# Substitutions in an antibody against a lineage-specific thermal regulator protein

The target was this sequence from a lineage-specific thermal regulator protein of Euryarchaeota: MPLERLKKKLTTEVLWIYILSLLSRKSMYAYEVKAEIEKNFSFAPARITSYIVLYNLEKGGYVTSEWEDSENGRPNRKYYIITDSGKKLLKEGKSFINLVVSKIG

The starting binder was an antibody Fv, made of heavy and light variable domains: VH: QVQLVQSGAEVKKPGASVKVSCKASGYTFTDFYINWMRQAPGQGLEWMGWIMVVIRYTKYADKFQGRVTFTLDTSISTAYMELSRLRSDDTAVYYCARPGYSNHAFAYWGQGTLVTVSS VL: DVVMTQSPLSLPVTLGQPASISCRSSQSVLDGAGNSQLHWYLQKPGQSPQLLIYKASKRASGVPDRFSGSGSGTDFTLKISRVEAEDVGVYYCMQSLHEPYTFGQGTKLEIK

Folding the sequences together gives this model.
């Protein structure tokens, strides 16, 4: 199934570029990512995949996390913010995709 | 105020299993992953893996794959590590640890649980 | 696996004198944002490890400023400007960029 495999390779298997695209627009909680992907890009990643990709993006320095303050001074909820290195990676990823398409014709 | 409290020391025979608990307090348990380490007597530290609490997803170091299982009881904010088919070189102090708020360093450690495996 | 190599493994020091511990990784632990995912822990006798330094150079909360970390990529140093009796224990470096996470062998600091 060549076309179906291509769709999977360009969506769920490279979820990081879609997450960085969303985060370049606004910060997000991890639990929002699946719904935002479906809304903006018309495919449905597994919820588990979204958390693992965010973990790896943060570990790599492409996103950071911050915590909402609570009334008792404890962190409330963790949200993610794209870094400058994440914005650069997004730009490079988009440029590579454009190059591939242009070479294929 | 963040605290990780582990279960007490255990003595086991070769071939048995052990289950160590790690009870968390002072933070929202589902917000952080839990790492497990061990330290054989007189030796250094060895990472065994982690569990991402919110999605119950586990990653095990290859050395322990097939013998270790991480589980949770979120109703009591507790993580568990079970090691099966014990052998004498599994004698160690076992630790749970949690990362800091904005880093992957282990900022908070349990007190350790000595597991002794002897015939 | 990334091998973390500490030097020295045993470090006798006179009170009040400086101490320096080296850690070398077999692969770069520099992330895409330019941070080194290299951390230092102290395990005092009979205690659990405690975090001293994260991301090569950042002191953890409550750690005295006589502790400092430096280095990037593969070569890292922990320095103690003036050793105190409470600094006795085993120092470990750890990398958290590559799984499995790996620790150095430890450096035992003792007062001579």
């Amino acid at each position: 199934m060549p076309l179906e495999r291509l769709k999977k390779k360009l969506t769920t298997e490279v979820l990081w570029i879609y997450i960085l695209s969303l985060l370049s627009r606004k910060s997000m909680y991890a639990y929002e990512v699946k719904a935002e992907i479906e809304k903006n890009f018309s495919f449905a990643p597994a919820r588990i995949t979204s958390y693992i990709v965010l973990y790896n993006l943060e570990k790599g320095g492409y996103v950071t996390s911050e915590w909402e303050d609570s009334e008792n001074g404890r962190p409330n909820r963790k949200y993610y913010i794209i870094t400058d290195s994440g914005k650069k990676l997004l730009k490079e990823g988009k440029s590579f995709i454009n190059l591939v398409v242009s070479k294929i014709g | 105020q963040v605290q990780l409290v582990q279960s007490g020391a255990e003595v086991k025979k070769p071939g048995a299993s052990v289950k160590v608990s790690c009870k968390a307090s002072g933070y929202t348990f589902t917000d952080f992953y839990i790492n497990w380490m061990r330290q054989a007597p007189g030796q250094g530290l060895e990472w065994m893996g982690w569990i991402m609490v919110v999605i119950r997803y586990t990653k095990y170091a290859d050395k322990f794959q097939g013998r270790v299982t991480f589980t949770l009881d979120t109703s009591i904010s507790t993580a568990y590590m079970e090691l099966s088919r014990l052998r004498s070189d599994d004698t160690a102090v076992y630790y749970c640890a949690r990362p800091g708020y904005s880093n992957h360093a282990f900022a908070y450690w349990g007190q350790g649980t000595l597991v002794t495996v002897s015939s | 696996d990334v091998v973390m190599t500490q030097s020295p493994l045993s470090l006798p020091v006179t009170l009040g004198q400086p101490a320096s511990i080296s850690c070398r990784s077999s692969q770069s632990v520099l992330d895409g944002a330019g941070n080194s995912q290299l951390h230092w822990y102290l395990q005092k006798p009979g205690q659990s490890p405690q975090l001293l330094i994260y991301k090569a150079s950042k002191r953890a909360s409550g750690v005295p400023d006589r502790f400092s970390g430096s280095g990037s990529g593969t070569d890292f140093t922990l320095k103690i400007s003036r050793v105190e009796a409470e600094d006795v224990g085993v120092y470990y470096c750890m990398q958290s960029l590559h799984e499995p996470y790996t620790f150095g062998q430890g450096t035992k600091l003792e007062i001579k």

Binder residues carry the prefix H: (heavy) or L: (light), and target residues have no prefix. Numbering runs sequentially along each chain and follows no antibody scheme. All structures and binding outcomes described here were computed, not measured.

The site included a helical stretch of the target bearing Ile48, Tyr51, Ile52, Tyr55 and Lys59, followed by Gly60 and Gly61, along with Trp67 on a strand and Pro75 in a loop. Of the antibody's binding loops, or CDRs, CDR-H2 lay along the helix, while CDR-H1 and CDR-H3 each reached both Tyr55 and Trp67. CDR-L3 met Tyr55 and Lys59, and CDR-L1 covered the glycines. Each mutant was made from, and compared with, the best design so far, called the current lead.

## 1. H:His104 to Phe

H:His104, in CDR-H3, rested against Tyr55 and Lys59. Introduced into the starting design, its substitution by Phe produced a predicted gain in binding, and the mutant became the current lead.

The new ring kept those neighbors and also reached Glu58, although the backbone of L:Gly32 lost a hydrogen bond to Ser85. Phenylalanine is larger and less polar than histidine, so it probably fitted better against the tyrosine ring and the hydrocarbon stems of the charged residues.

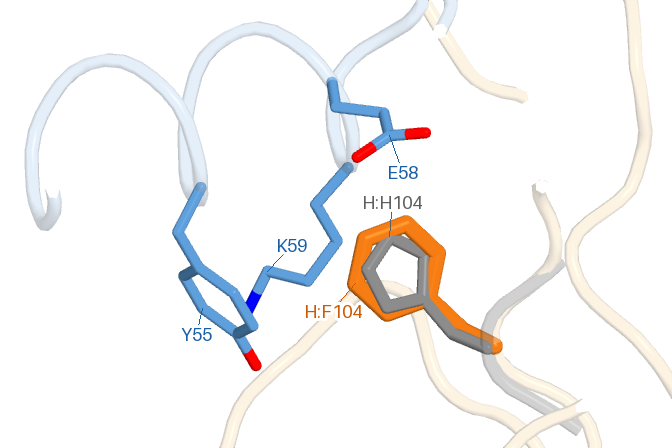
H:His104 to Phe beside Tyr55, Glu58 and Lys59, with the old side chain in gray, the new one in orange and target residues in blue. These views use one predicted model apiece and draw its polar contacts as dashes; only those that persist from model to model count as bonds in the text.

## 2. H:Tyr101 to Trp

H:Tyr101, also in CDR-H3, touched Trp67 and Pro75. In comparison to the current lead, the binder carrying Trp here showed essentially no change in predicted affinity, and the substitution was not kept.

The tryptophan lay against Trp67 and made a backbone hydrogen bond to it, but no longer met Pro75. These changes may have offset each other.

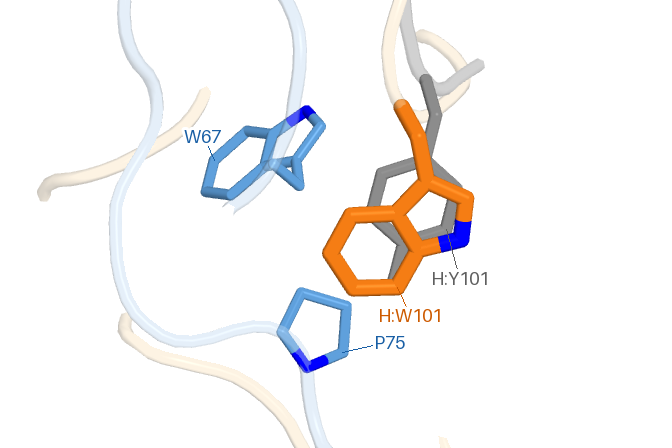
H:Tyr101 to Trp, with target Trp67 and Pro75.

## 3. H:Tyr101 to Arg

The same tyrosine, still against Trp67 and Pro75, was next changed to Arg. The model suggested that this enhanced recognition of the target, and it was carried forward.

Arginine also gave up Pro75 and stayed against Trp67, but added a salt bridge with Asp69. Its long side chain can lie along an aromatic ring while presenting a positive charge. Since the bulkier ring of tryptophan had not helped, charge pairing was the likely advantage.

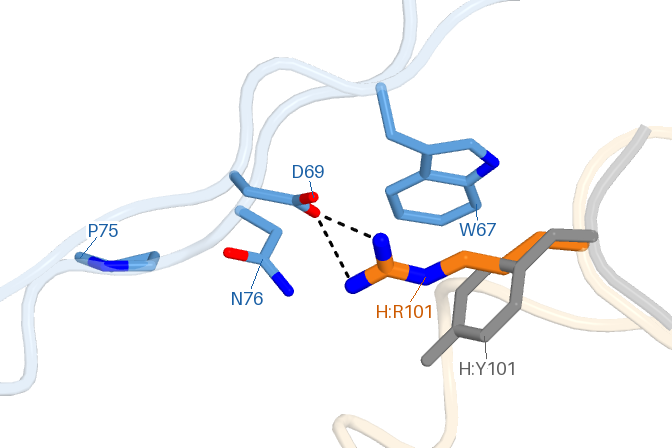
H:Tyr101 to Arg, with target Trp67, Asp69, Pro75 and Asn76.

## 4. H:Val54 to Ile

H:Val54, in CDR-H2, contacted Tyr51. Placed in the current lead, Ile produced no net change in computed binding, so valine stayed.

Isoleucine touched the same tyrosine, and its extra carbon apparently found nothing more to cover.

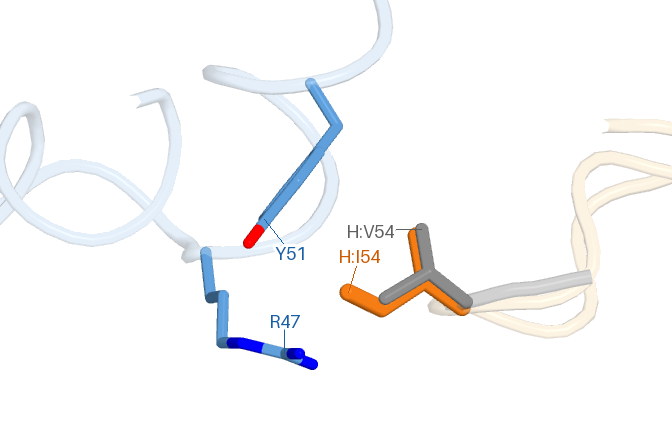
H:Val54 to Ile, with target Arg47 and Tyr51.

## 5. H:Ser102 to Glu

In the current lead, H:Ser102 of CDR-H3 hydrogen-bonded to the backbone and side chain of Ser65. The binder carrying Glu instead showed a loss of predicted affinity and was set aside.

Glutamate only grazed Ser65 and Trp67, and a new backbone hydrogen bond from H:Arg101 to Trp67 did not make up the difference. A short hydroxyl, able to donate and accept hydrogen bonds, probably suited this strand better than a long carboxylate that can only accept them.

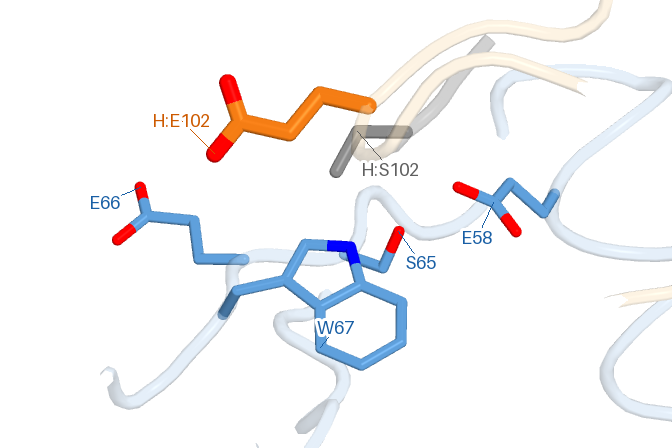
H:Ser102 to Glu, with target Glu58, Ser65, Glu66 and Trp67.

## 6. H:Tyr57 to Ile

H:Tyr57, in CDR-H2, leaned on Ile52. The model suggested that substituting Ile hindered recognition, so the tyrosine was retained.

The isoleucine met Ile48 instead, and H:Met52 lost contact with Tyr51. Hydrophobicity alone seemed insufficient: the ring's reach and flat shape may have helped seat this loop on the helix.

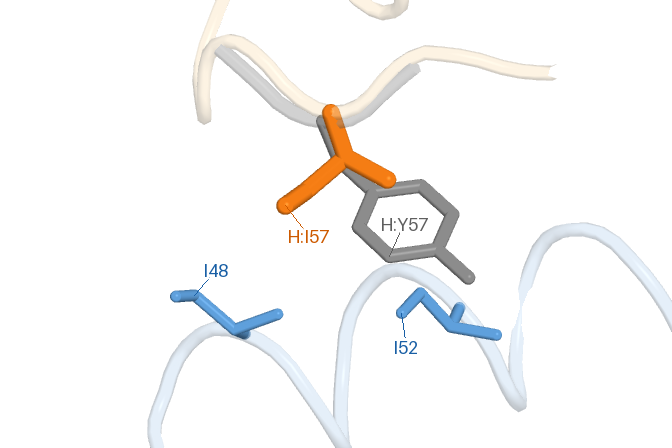
H:Tyr57 to Ile, with target Ile48 and Ile52.

## 7. L:Gly32 to Ala

L:Gly32, in CDR-L1, shared a backbone-to-backbone hydrogen bond with Gly60. Introduced into the current lead, Ala produced a gain in modelled binding and was kept alongside H:Phe104 and H:Arg101.

Alanine preserved that bond and added contact with Tyr62. Nearby, L:Asp31 now touched Gly61, and L:Glu99 settled against Lys59. The methyl group probably filled a small gap, and may also have steadied the loop, since alanine allows fewer backbone conformations than glycine.

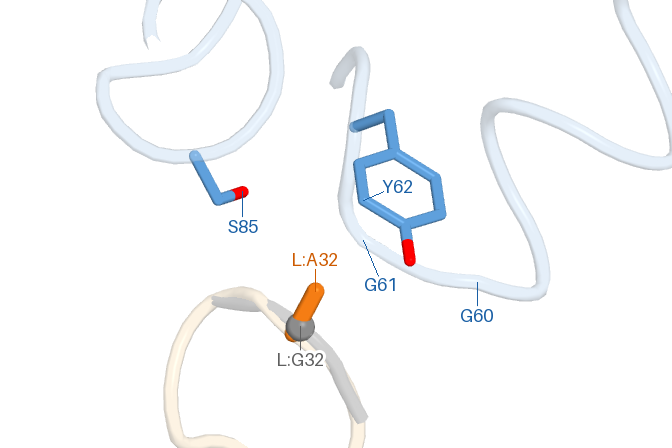
L:Gly32 to Ala, with target Gly60, Gly61, Tyr62 and Ser85.

## 8. H:Phe32 to His

H:Phe32, in CDR-H1, sat against Trp67. Compared with the current lead, the His mutant showed lower predicted affinity and was dropped.

Histidine still touched Trp67, but CDR-H3 lost the salt bridge from H:Arg101 to Asp69 and the hydrogen bonds from H:Ser102 to Ser65, while H:Asn103 gained a hydrogen bond to Glu58. The phenylalanine may therefore have helped position the neighboring loop.

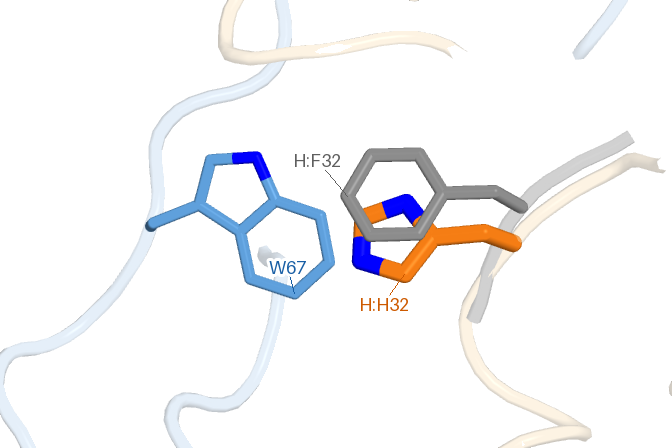
H:Phe32 to His, with target Trp67.

## 9. H:Ile55 to Tyr

H:Ile55, in CDR-H2, nestled against Ile48 and Tyr51. According to the model, Tyr at this position hindered recognition, and the current lead stood.

The larger side chain kept those contacts and extended to Arg47, but H:Met52 exchanged its contact with target Tyr55 for one with Ile52. The added bulk plausibly disturbed a neighbor's packing that was worth more than the extra reach.

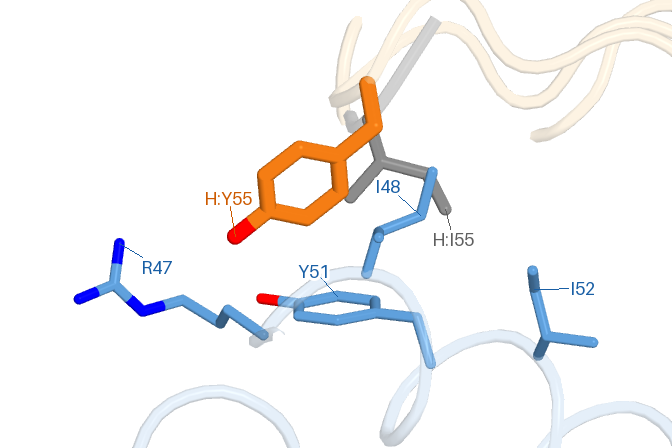
H:Ile55 to Tyr, with target Arg47, Ile48, Tyr51 and Ile52.

## 10. H:Val54 to Ile

H:Val54, still touching Tyr51, was again changed to Ile, now in a design containing L:Ala32. The substitution produced no appreciable change in predicted binding and was not adopted.

Tyr51 remained its only partner, suggesting that either branched side chain served equally well.

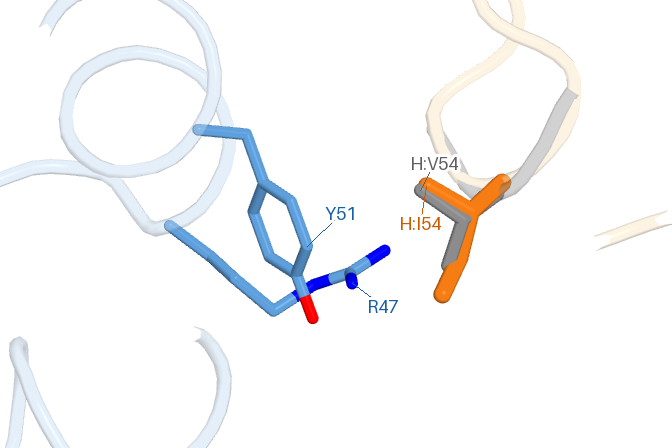
H:Val54 to Ile in the later design, with target Arg47 and Tyr51.

## 11. L:Asp31 to Gln

L:Asp31, in CDR-L1, lay over Gly60 and Gly61. The binder carrying Gln showed about the same computed affinity as the current lead, which stayed in place.

Glutamine kept these contacts, and it and L:Gln37 formed hydrogen bonds to the backbone of Lys59. However, L:Leu97 traded its backbone hydrogen bond to Lys59 for simple packing, and L:Glu99 no longer rested on that lysine. The contacts seem to have been rearranged without net benefit.

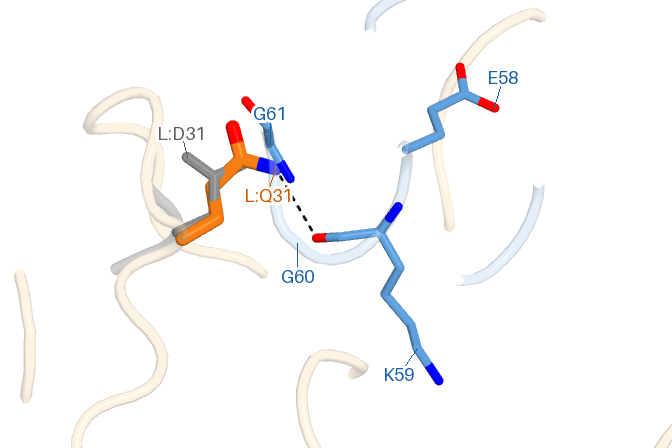
L:Asp31 to Gln, with target Glu58, Lys59, Gly60 and Gly61.

## 12. H:Tyr33 to Pro

H:Tyr33, in CDR-H1, pressed against Tyr55. The model suggested that Pro here had little effect on recognition, and it was not carried forward.

Proline made no stable contact with the target. Hydrogen bonds from H:Trp50 and L:Glu99 to Tyr55 also disappeared, as did that from the L:Leu97 backbone to Lys59. The contacts did not explain why these losses were tolerated.

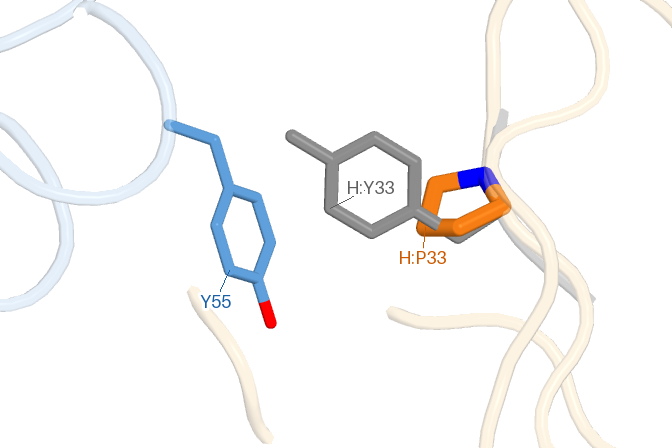
H:Tyr33 to Pro, with target Tyr55.

## 13. L:Glu99 to Ile

L:Glu99, in CDR-L3, hydrogen-bonded to Tyr55 and lay alongside Lys59. Introduced into the current lead, Ile produced a predicted loss in binding and was rejected.

Isoleucine scarcely reached either residue. Because the previous mutant had lost the hydrogen bond without evident cost, the more important loss here may have been a long, negatively charged side chain beside the positive lysine.

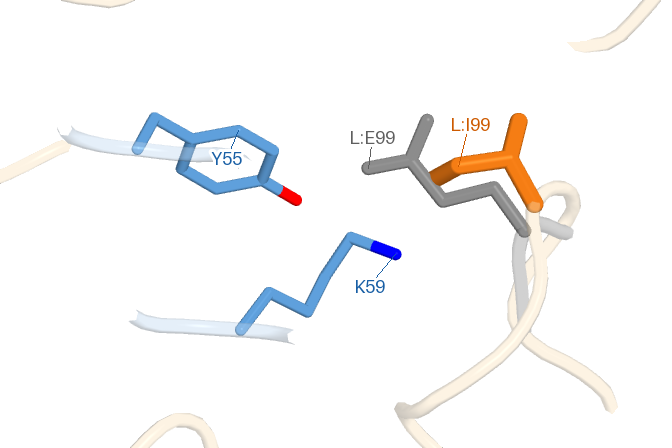
L:Glu99 to Ile, with target Tyr55 and Lys59.

## 14. H:Met52 to Thr

H:Met52, in CDR-H2, spanned Tyr51 and Tyr55. Relative to the current lead, the Thr mutant showed a large loss of predicted affinity and was discarded.

Threonine left both tyrosines and only brushed Ile52, which H:Ile55 now contacted as well. Methionine is long and flexible, and can mold itself to aromatic rings a helical turn apart. Short, polar threonine probably left that space unfilled.

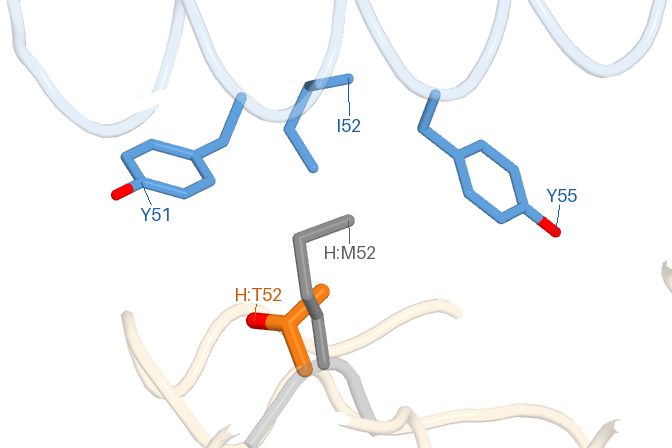
H:Met52 to Thr, with target Tyr51, Ile52 and Tyr55.

## 15. H:Phe32 to Leu

H:Phe32, still resting on Trp67, was changed to Leu. The model suggested that this hindered recognition, so phenylalanine remained.

Leucine touched Trp67, but H:Arg101 lost its contacts with Trp67 and Asp69, and H:Ser102 lost its hydrogen bond to the Ser65 backbone. New contacts from H:Thr28 to Pro75, H:Ile55 to Ile52 and H:Asn103 to Glu58 did not compensate. As with histidine, the likely cost was a disturbed CDR-H3.

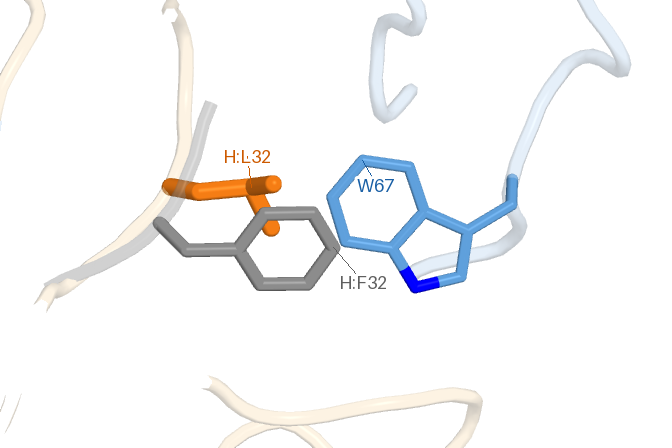
H:Phe32 to Leu, with target Trp67.

## The final design and what the target favors

The best design overall was the mutant from step 7: VH: QVQLVQSGAEVKKPGASVKVSCKASGYTFTDFYINWMRQAPGQGLEWMGWIMVVIRYTKYADKFQGRVTFTLDTSISTAYMELSRLRSDDTAVYYCARPGRSNFAFAYWGQGTLVTVSS VL: DVVMTQSPLSLPVTLGQPASISCRSSQSVLDAAGNSQLHWYLQKPGQSPQLLIYKASKRASGVPDRFSGSGSGTDFTLKISRVEAEDVGVYYCMQSLHEPYTFGQGTKLEIK

It combined H:His104 to Phe, H:Tyr101 to Arg and L:Gly32 to Ala. It was predicted to bind far better than the starting antibody, and its interface was modelled with confidence.

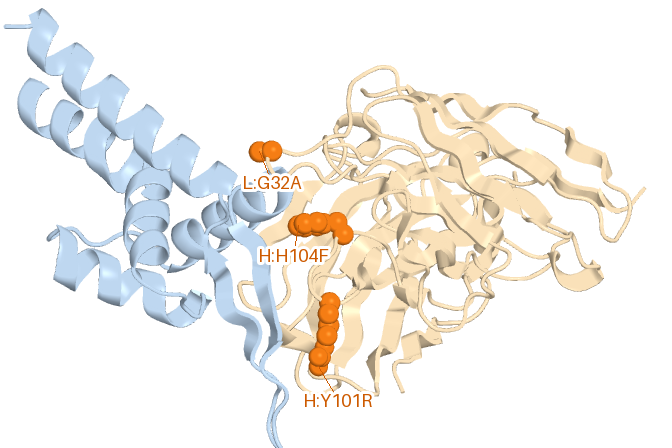
The final complex, with the target in pale blue, the binder in pale orange and the side chains that differ from the start as orange spheres.

Along the helix, the predictions favored well-fitted hydrophobic side chains: above all a long, flexible H:Met52 across Tyr51 and Tyr55, together with a branched H:Ile55 and aromatic rings at H:Tyr57 and H:Phe104. Toward the helix end, they favored an acidic L:Glu99 beside Lys59 and a small L:Ala32 against Tyr62. Around the strand, they favored a positive H:Arg101 reaching Asp69, a short hydroxyl at H:Ser102 facing Ser65, and the nonpolar ring of H:Phe32 on Trp67.

The substitutions tried at H:Val54, H:Tyr33 and L:Asp31 made little predicted difference. The changes to avoid, by these predictions, were shortening H:Met52 or H:Tyr57, enlarging H:Ile55 or H:Ser102, making L:Glu99 hydrophobic, and replacing H:Phe32 with a smaller side chain, even one that still touched Trp67.